A lone phenylalanine stands out in this binding site on YabP, a sporulation protein from a Bacillota bacterium. Around it, strands and loops mix greasy valine, methionine and leucine side chains with charged ones.

The target sequence is: MAESKIPGTEHKLVLLNQEQMDLSGISRVESFNPEEILLETSLGLLTIKGEGLDMHNLNLERGVVEIAGLVTEIRYSERTAGKRSILEKIFR

The starting nanobody is: QVQLQESGGGLVQAGGSLRLSCAASGNTFGIDIMGWYRQAPGKEREFVAAIFDGDNTSYADSVKGRFTISRDNAKNTVYLQMNSLKPEDTAVYYCASLNIDYWGQGTQVTVSS

This is the structural model for those sequences.
Amino acid sequence: MAESKIPGTEHKLVLLNQEQMDLSGISRVESFNPEEILLETSLGLLTIKGEGLDMHNLNLERGVVEIAGLVTEIRYSERTAGKRSILEKIFR
Amino acid sequence: QVQLQESGGGLVQAGGSLRLSCAASGNTFGIDIMGWYRQAPGKEREFVAAIFDGDNTSYADSVKGRFTISRDNAKNTVYLQMNSLKPEDTAVYYCASLNIDYWGQGTQVTVSS
Repeated sequence: MAESKIPGTEHKLVLLNQEQMDLSGISRVESFNPEEILLETSLGLLTIKGEGLDMHNLNLERGVVEIAGLVTEIRYSERTAGKRSILEKIFR
Repeated sequence: QVQLQESGGGLVQAGGSLRLSCAASGNTFGIDIMGWYRQAPGKEREFVAAIFDGDNTSYADSVKGRFTISRDNAKNTVYLQMNSLKPEDTAVYYCASLNIDYWGQGTQVTVSS
């Protein structure tokens, strides 16, 4: 279990009936298509896979995302540093 | 720096249509994912629509089926086609990068009954 319960900065994921997901602590949307959503959270990268996925509320000022569609996988991983490094090199 | 300029707002009768444009200029790094938000007086700014790579789009439930987001990458311009407008669509509409790195100044849309 992650040590993410420190007050003041909190990532939550609530999944209802495998079809509605409410998220907090989201800082960026890295990518989206109806089969895969990649989000940056306060704790690392979050991959959501599914079918017919759609983000119907996206308030990054508050770090809130609401997703509909059939969710088949939820995976946390380390952020891929190479993607940022490549962009920095291109724009140097 | 990136500059986002909205246009196309105005006064329209309920049931009417408007097309908003958002032209991006300057350093366009970070505008690959774009969206429209709106804020009515006394309300929080709310999500309207977003466009992602590969023409993938997302819409708030309140506008789905009535609004269409699109873009022309050659012109660095994002569009919001608003059909079947209702008085509750009255708001200042903002173009933004989806990750909220850059905002436009907003364009007023007023729908009269």

All structures here are predicted, and every verdict on binding is computed from them rather than measured. Residues are numbered sequentially along each chain, without an antibody numbering scheme.

At the start, the binder's CDR2 loop lays Phe52 against target Phe32 and Met55, while Asn99 in CDR3 hydrogen-bonds to the backbone of target Val29. The framework joins in, with Tyr37 and Phe47 meeting target Leu58. Each variant mutates the best binder so far, called the parent.

What do D32E, S58A and D101L do together? Asp32 in CDR1 has no steady partner, Ser58 in CDR2 hydrogen-bonds to target Asp54, and Asp101 in CDR3 forms a salt bridge with target Arg28. The variant ranks higher and becomes the parent. Glu32 stays free, Ala58 rests on target Met55, and Leu101 meets target Leu60 and Glu61. Nonpolar packing may repay the lost polar bonds, though no single mutation can claim the gain.

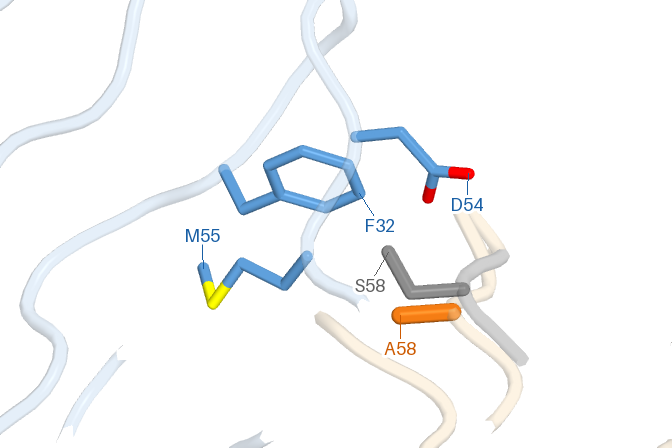
S58A, with the old side chain gray, the new one orange, and target Phe32, Asp54 and Met55 blue. The close-ups each come from a single predicted structure, whose polar contacts are dashed; only those that persist from model to model count as bonds in the text.

How about I33F, Y59R and L98P? Ile33 in CDR1 touches target Val29, Tyr59 in CDR2 grazes target Met55 and His56, and Leu98 in CDR3 leans on target Leu58. The set is predicted to weaken binding greatly. No reliable binding pose emerges, so contacts cannot tell us why.

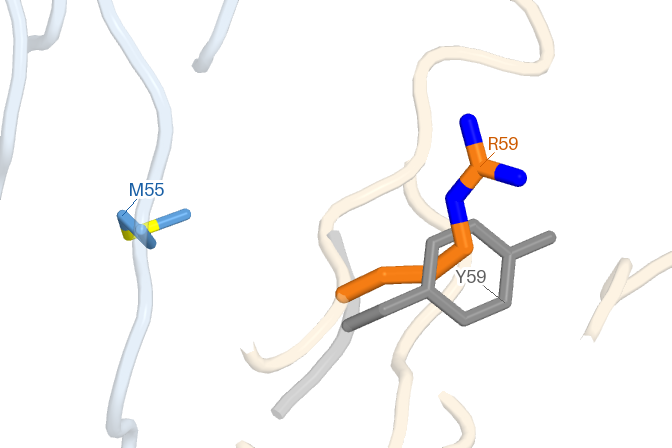
Y59R beside target Met55.

What happens with A50S, Y59W and L101F? Ala50 in CDR2 brushes target Leu58, Tyr59 sits at the interface's edge, and Leu101 lies against target Leu60 and Glu61. This variant ranks far lower, with no convincing placement on the target. Bulkier rings, or a hydroxyl near a greasy surface, might be responsible.

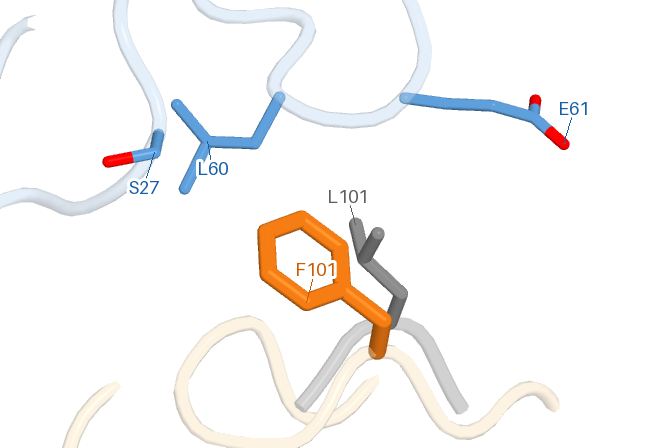
L101F with target Ser27, Leu60 and Glu61.

Where do A50P, L98Q, N99G and L101Y lead? Ala50 and Leu98 face target Leu58, Asn99 holds target Arg28 and Val29, and Leu101 touches target Leu60 and Glu61. The result is expected to be a much weaker binder, and its pose is uncertain. Proline restricts a backbone and glycine loosens it, so the loops may change shape.

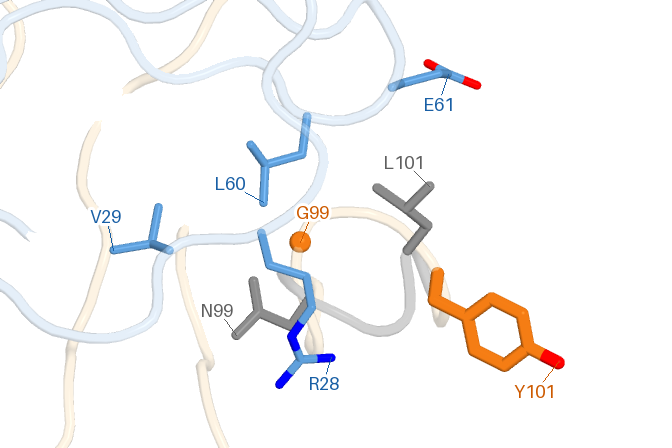
N99G and L101Y with target Arg28, Val29, Leu60 and Glu61.

What comes of E32Y, I33N, A58F and L101D? Glu32 has no regular contact, while Ile33, Ala58 and Leu101 sit against target Val29, Met55 and Leu60, respectively. The combination is predicted to be very harmful. With no dependable pose, we can only suspect that asparagine suits the greasy patch poorly or that phenylalanine overfills alanine's space.

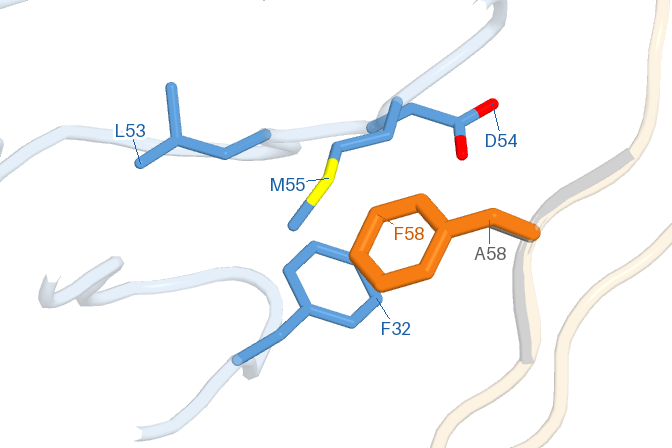
A58F with target Phe32, Leu53, Asp54 and Met55.

How does the binder respond to F52W, L98Y and N99Q? Phe52 nestles among target Val29, Phe32, Met55 and Leu58. Leu98 shares that leucine, and Asn99 bonds to the target backbone. Binding is predicted to weaken sharply, and no clear complex forms. All the replacements are larger, making crowding plausible.

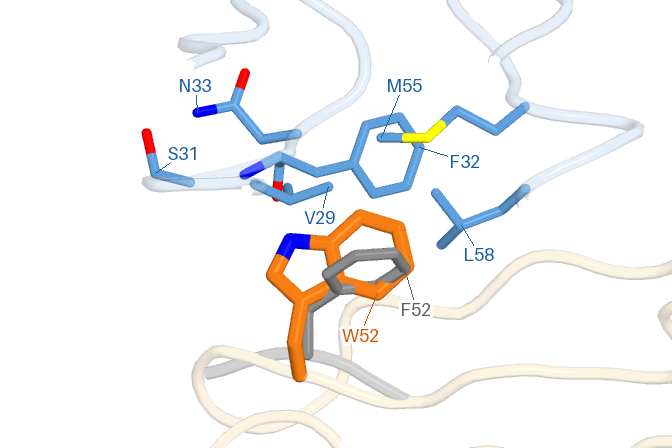
F52W among target Val29, Phe32, Met55 and Leu58.

And I33V, F52Y and Y59G? Ile33 and Phe52 both contact target Val29, while Tyr59 skims target Met55 and His56. The variant ranks far below the parent and cannot be placed with confidence. Possible costs include lost packing, a buried tyrosine hydroxyl and a floppier backbone.

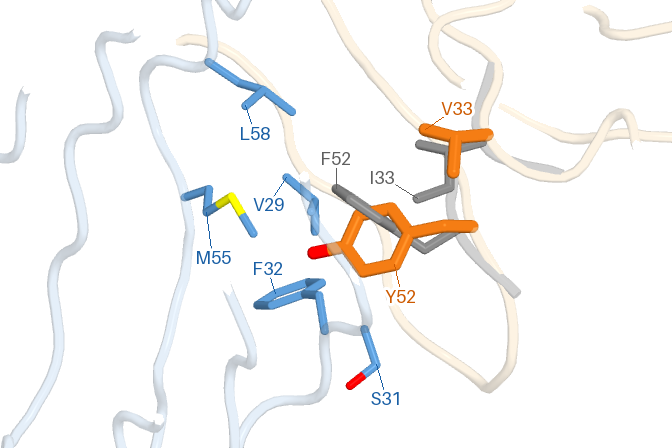
F52Y and I33V with target Val29, Phe32, Met55 and Leu58.

What if A50I, F52A and L98F redistribute the bulk? All three original residues reach target Leu58, Ala50 only faintly. This variant is expected to be a weaker binder. Ile50 now meets target Met55 and Leu58, and Phe98 covers target Val29, Leu58 and Leu60, adding a backbone hydrogen bond to that valine. But Ala52 keeps only target Phe32, and Asn56 in CDR2 loses its bond to that residue's backbone. The new packing apparently fails to offset the losses.

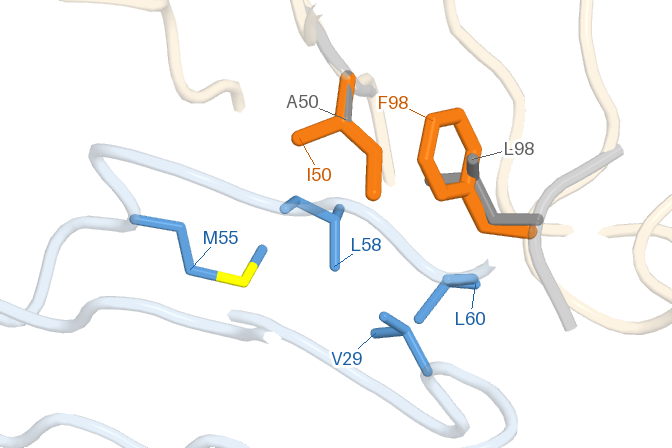
L98F and A50I with target Val29, Met55, Leu58 and Leu60.

How does A50I fare alongside T57V and N99Q? Ala50 grazes target Leu58, Thr57 in CDR2 grazes target Phe32 and Asp54, and Asn99 bonds to target Val29. The trio is predicted to be very harmful, leaving no trustworthy pose. Glutamine's extra carbon could carry the amide past its backbone partner.

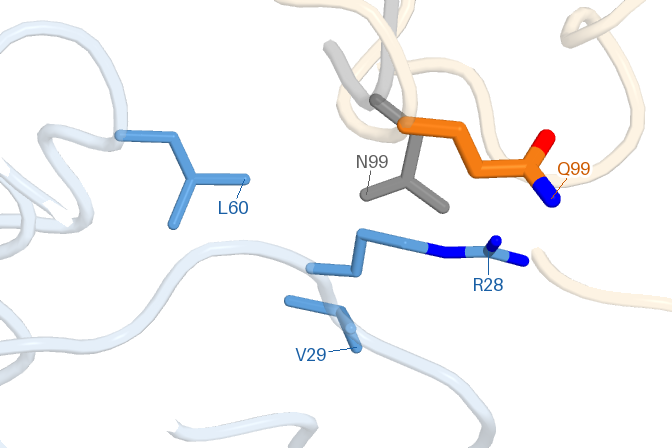
N99Q with target Arg28, Val29 and Leu60.

What follows from A50V, F52W, N99D and L101R? Ala50 and Phe52 face the patch around target Leu58, Asn99 lies along target Arg28, and Leu101 meets target Leu60 and Glu61. The variant ranks far lower, its position unresolved. The new charges look complementary to the target, but crowding in CDR2 or loss of the Asn99 amide may outweigh that.

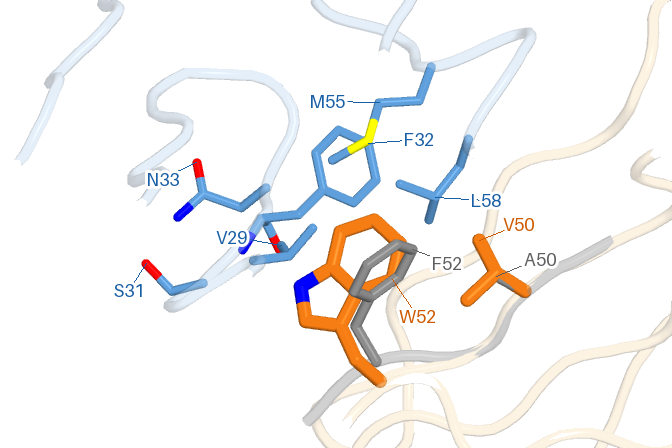
F52W and A50V with target Val29, Phe32, Met55 and Leu58.

What about A58R, Y59M, L98S and N99E? Ala58 and Tyr59 adjoin target Met55, Leu98 touches target Leu58, and Asn99 contacts target Arg28 and Val29. These mutations are predicted to weaken binding severely. There is no credible complex to inspect, but arginine may be too long for its spot, and glutamate cannot donate a hydrogen bond as asparagine does.

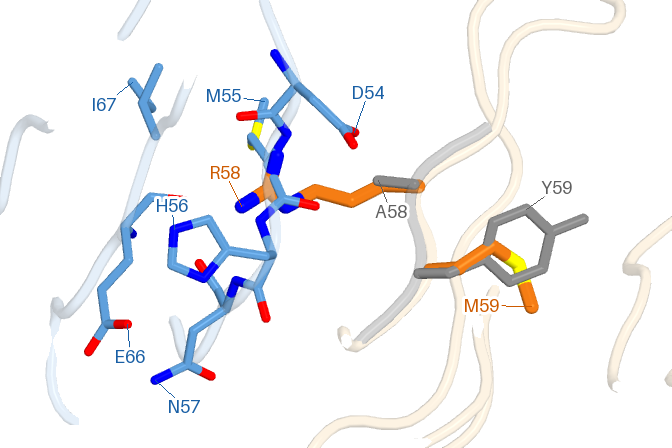
A58R and Y59M with target Asp54, Met55, His56 and Asn57.

What happens when I33F, Y59R and L98P return with D55G? Ile33 touches target Val29, Tyr59 brushes target Met55 and His56, Leu98 meets target Leu58, and Asp55 in CDR2 has no steady partner. This variant is expected to be a stronger binder and becomes the parent.

Phe33 spans target Val29 and Leu58, Arg59 forms a salt bridge with target Asp54, and Pro98 just reaches target Leu60. Glu32 gains a salt bridge with target Arg28, though it also nears the like charge of target Glu30. The same set without D55G ranks far lower, so that mutation makes the difference in this background. Gly55 makes no lasting contact itself, and may help by letting CDR2 turn more easily or by removing a negative charge.

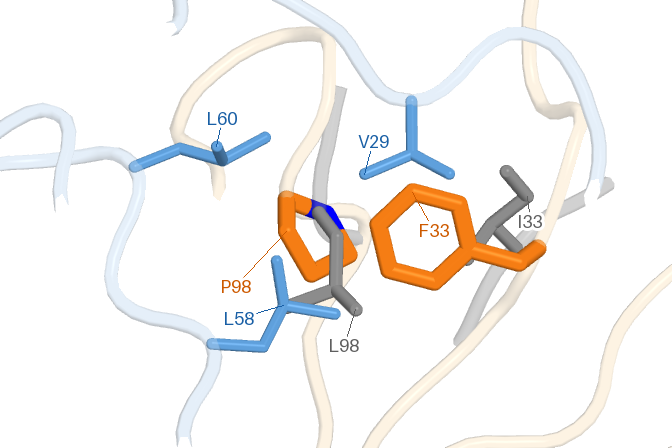
I33F and L98P with target Val29, Leu58 and Leu60.

How do G30E, E32D and N99D affect this parent? Gly30 in CDR1, Glu32 and Asn99 all gather around target Arg28, the glycine only lightly. The change is predicted to be very harmful. Asp32 pairs with target Arg28 and Lys89, and Glu30 grazes that lysine, but Asp99 lacks the bond to target Val29. Leu101 and framework Trp103 also lose packing. Salt bridges seem a poor substitute for these contacts.

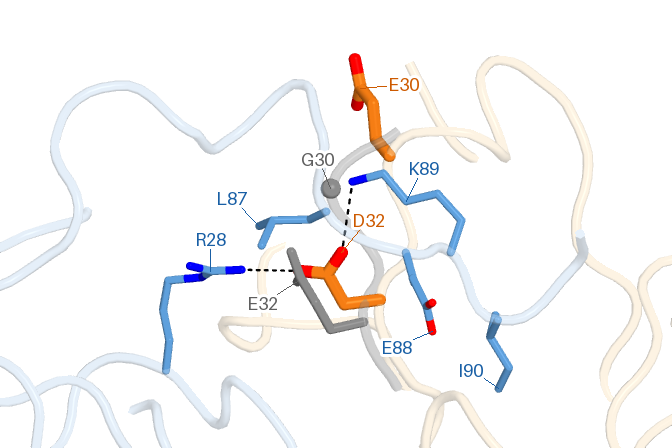
E32D and G30E with target Arg28 and Lys89.

Where do T57D, N99K and L101T land? Thr57 lightly touches target Phe32 and Asp54, Asn99 bonds to target Val29, and Leu101 rests on target Leu60 and Glu61. The variant ranks far lower and finds no settled pose. Losing the asparagine, or putting an acid near target Asp54, could explain it.

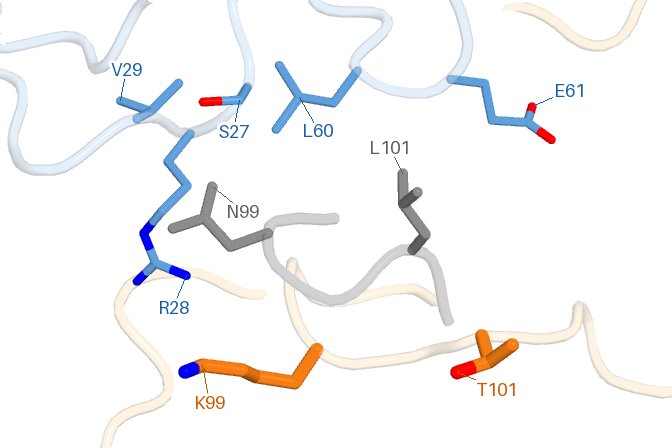
N99K and L101T with target Arg28, Val29, Leu60 and Glu61.

What does D53S do with the reversions A58S and P98L? Asp53 in CDR2 has no stable contact, Ala58 sits on target Met55, and Pro98 skims target Leu60. The result is expected to be a much weaker binder. Ser58 bonds to the backbone of target Met55, Leu98 makes only glancing contacts, and Ser53 stays free. The pose shifts, parting Glu32 from target Arg28 and Phe33 from target Leu58, which probably costs more than the new bond returns.

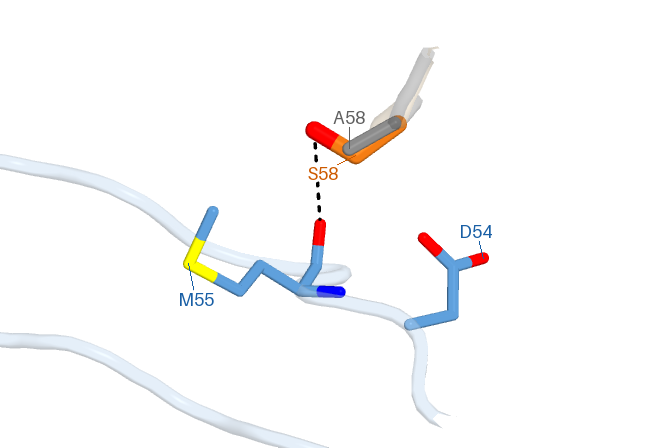
A58S with target Asp54 and Met55.

How do T28R, G30D and L101D play out? Thr28 in CDR1 has no regular partner, Gly30 brushes target Arg28, and Leu101 contacts target Leu60 and Glu61. The set is predicted to strengthen binding and is carried forward. The binder's new Arg28 and Asp101 make no steady contacts, and Asp30 only grazes target Arg28. The benefit may be indirect: Phe33 now reaches target Leu60, Glu32 lies against target Glu30, and the backbone of framework Arg45 bonds to target Asn59.

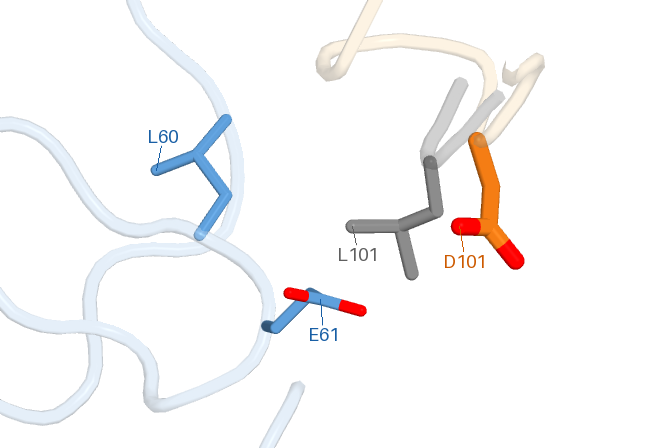
L101D with target Leu60 and Glu61.

What is the effect of F52G, A58L and R59K? Phe52 fills the patch beside target Phe32, Ala58 touches target Met55, and Arg59 pairs with target Asp54. The variant ranks far lower, without a reliable pose. Removing the central ring is a likely cause, though the other mutations may contribute.

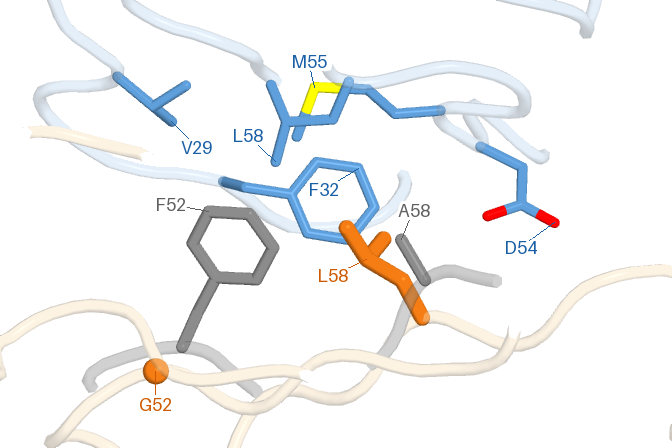
A58L and F52G with target Val29, Phe32, Asp54, Met55 and Leu58.

The best design overall carries T28R, G30D, D32E, I33F, D55G, S58A, Y59R and L98P, with position 101 back at aspartate. It is expected to be a far stronger binder than the start, and its interface is modelled with confidence.

Its sequence is: QVQLQESGGGLVQAGGSLRLSCAASGNRFDIEFMGWYRQAPGKEREFVAAIFDGGNTARADSVKGRFTISRDNAKNTVYLQMNSLKPEDTAVYYCASPNIDYWGQGTQVTVSS

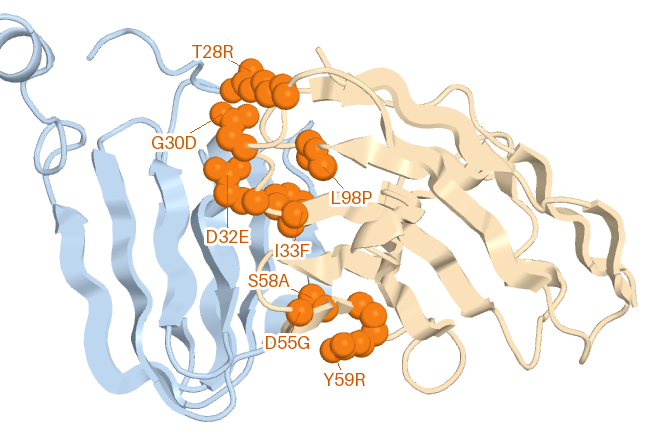
The final complex, with the target pale blue, the binder pale orange, and side chains that differ from the start as orange spheres.

For this target, the predictions favor phenylalanines at binder positions 33 and 52, covering target Val29, Phe32, Met55, Leu58 and Leu60. Around them go compact residues, Ala50, Ala58 and Pro98, with Gly55 in the CDR2 loop. Asn99, Asn56 and Tyr37 supply hydrogen bonds to the target backbone, and framework Phe47 and Trp103 add packing. At the rim, Glu32, Glu44, Arg45 and Arg59 pair with target Arg28, Arg62, Glu61 and Asp54, respectively.

The predictions disfavor replacing Phe52, Asn99 or Ala50, or enlarging Ala58. Every variant that does so ranks lower, although each carries other mutations too. They also caution against adding contacts at the expense of the central aromatic packing or the hydrogen bond to target Val29.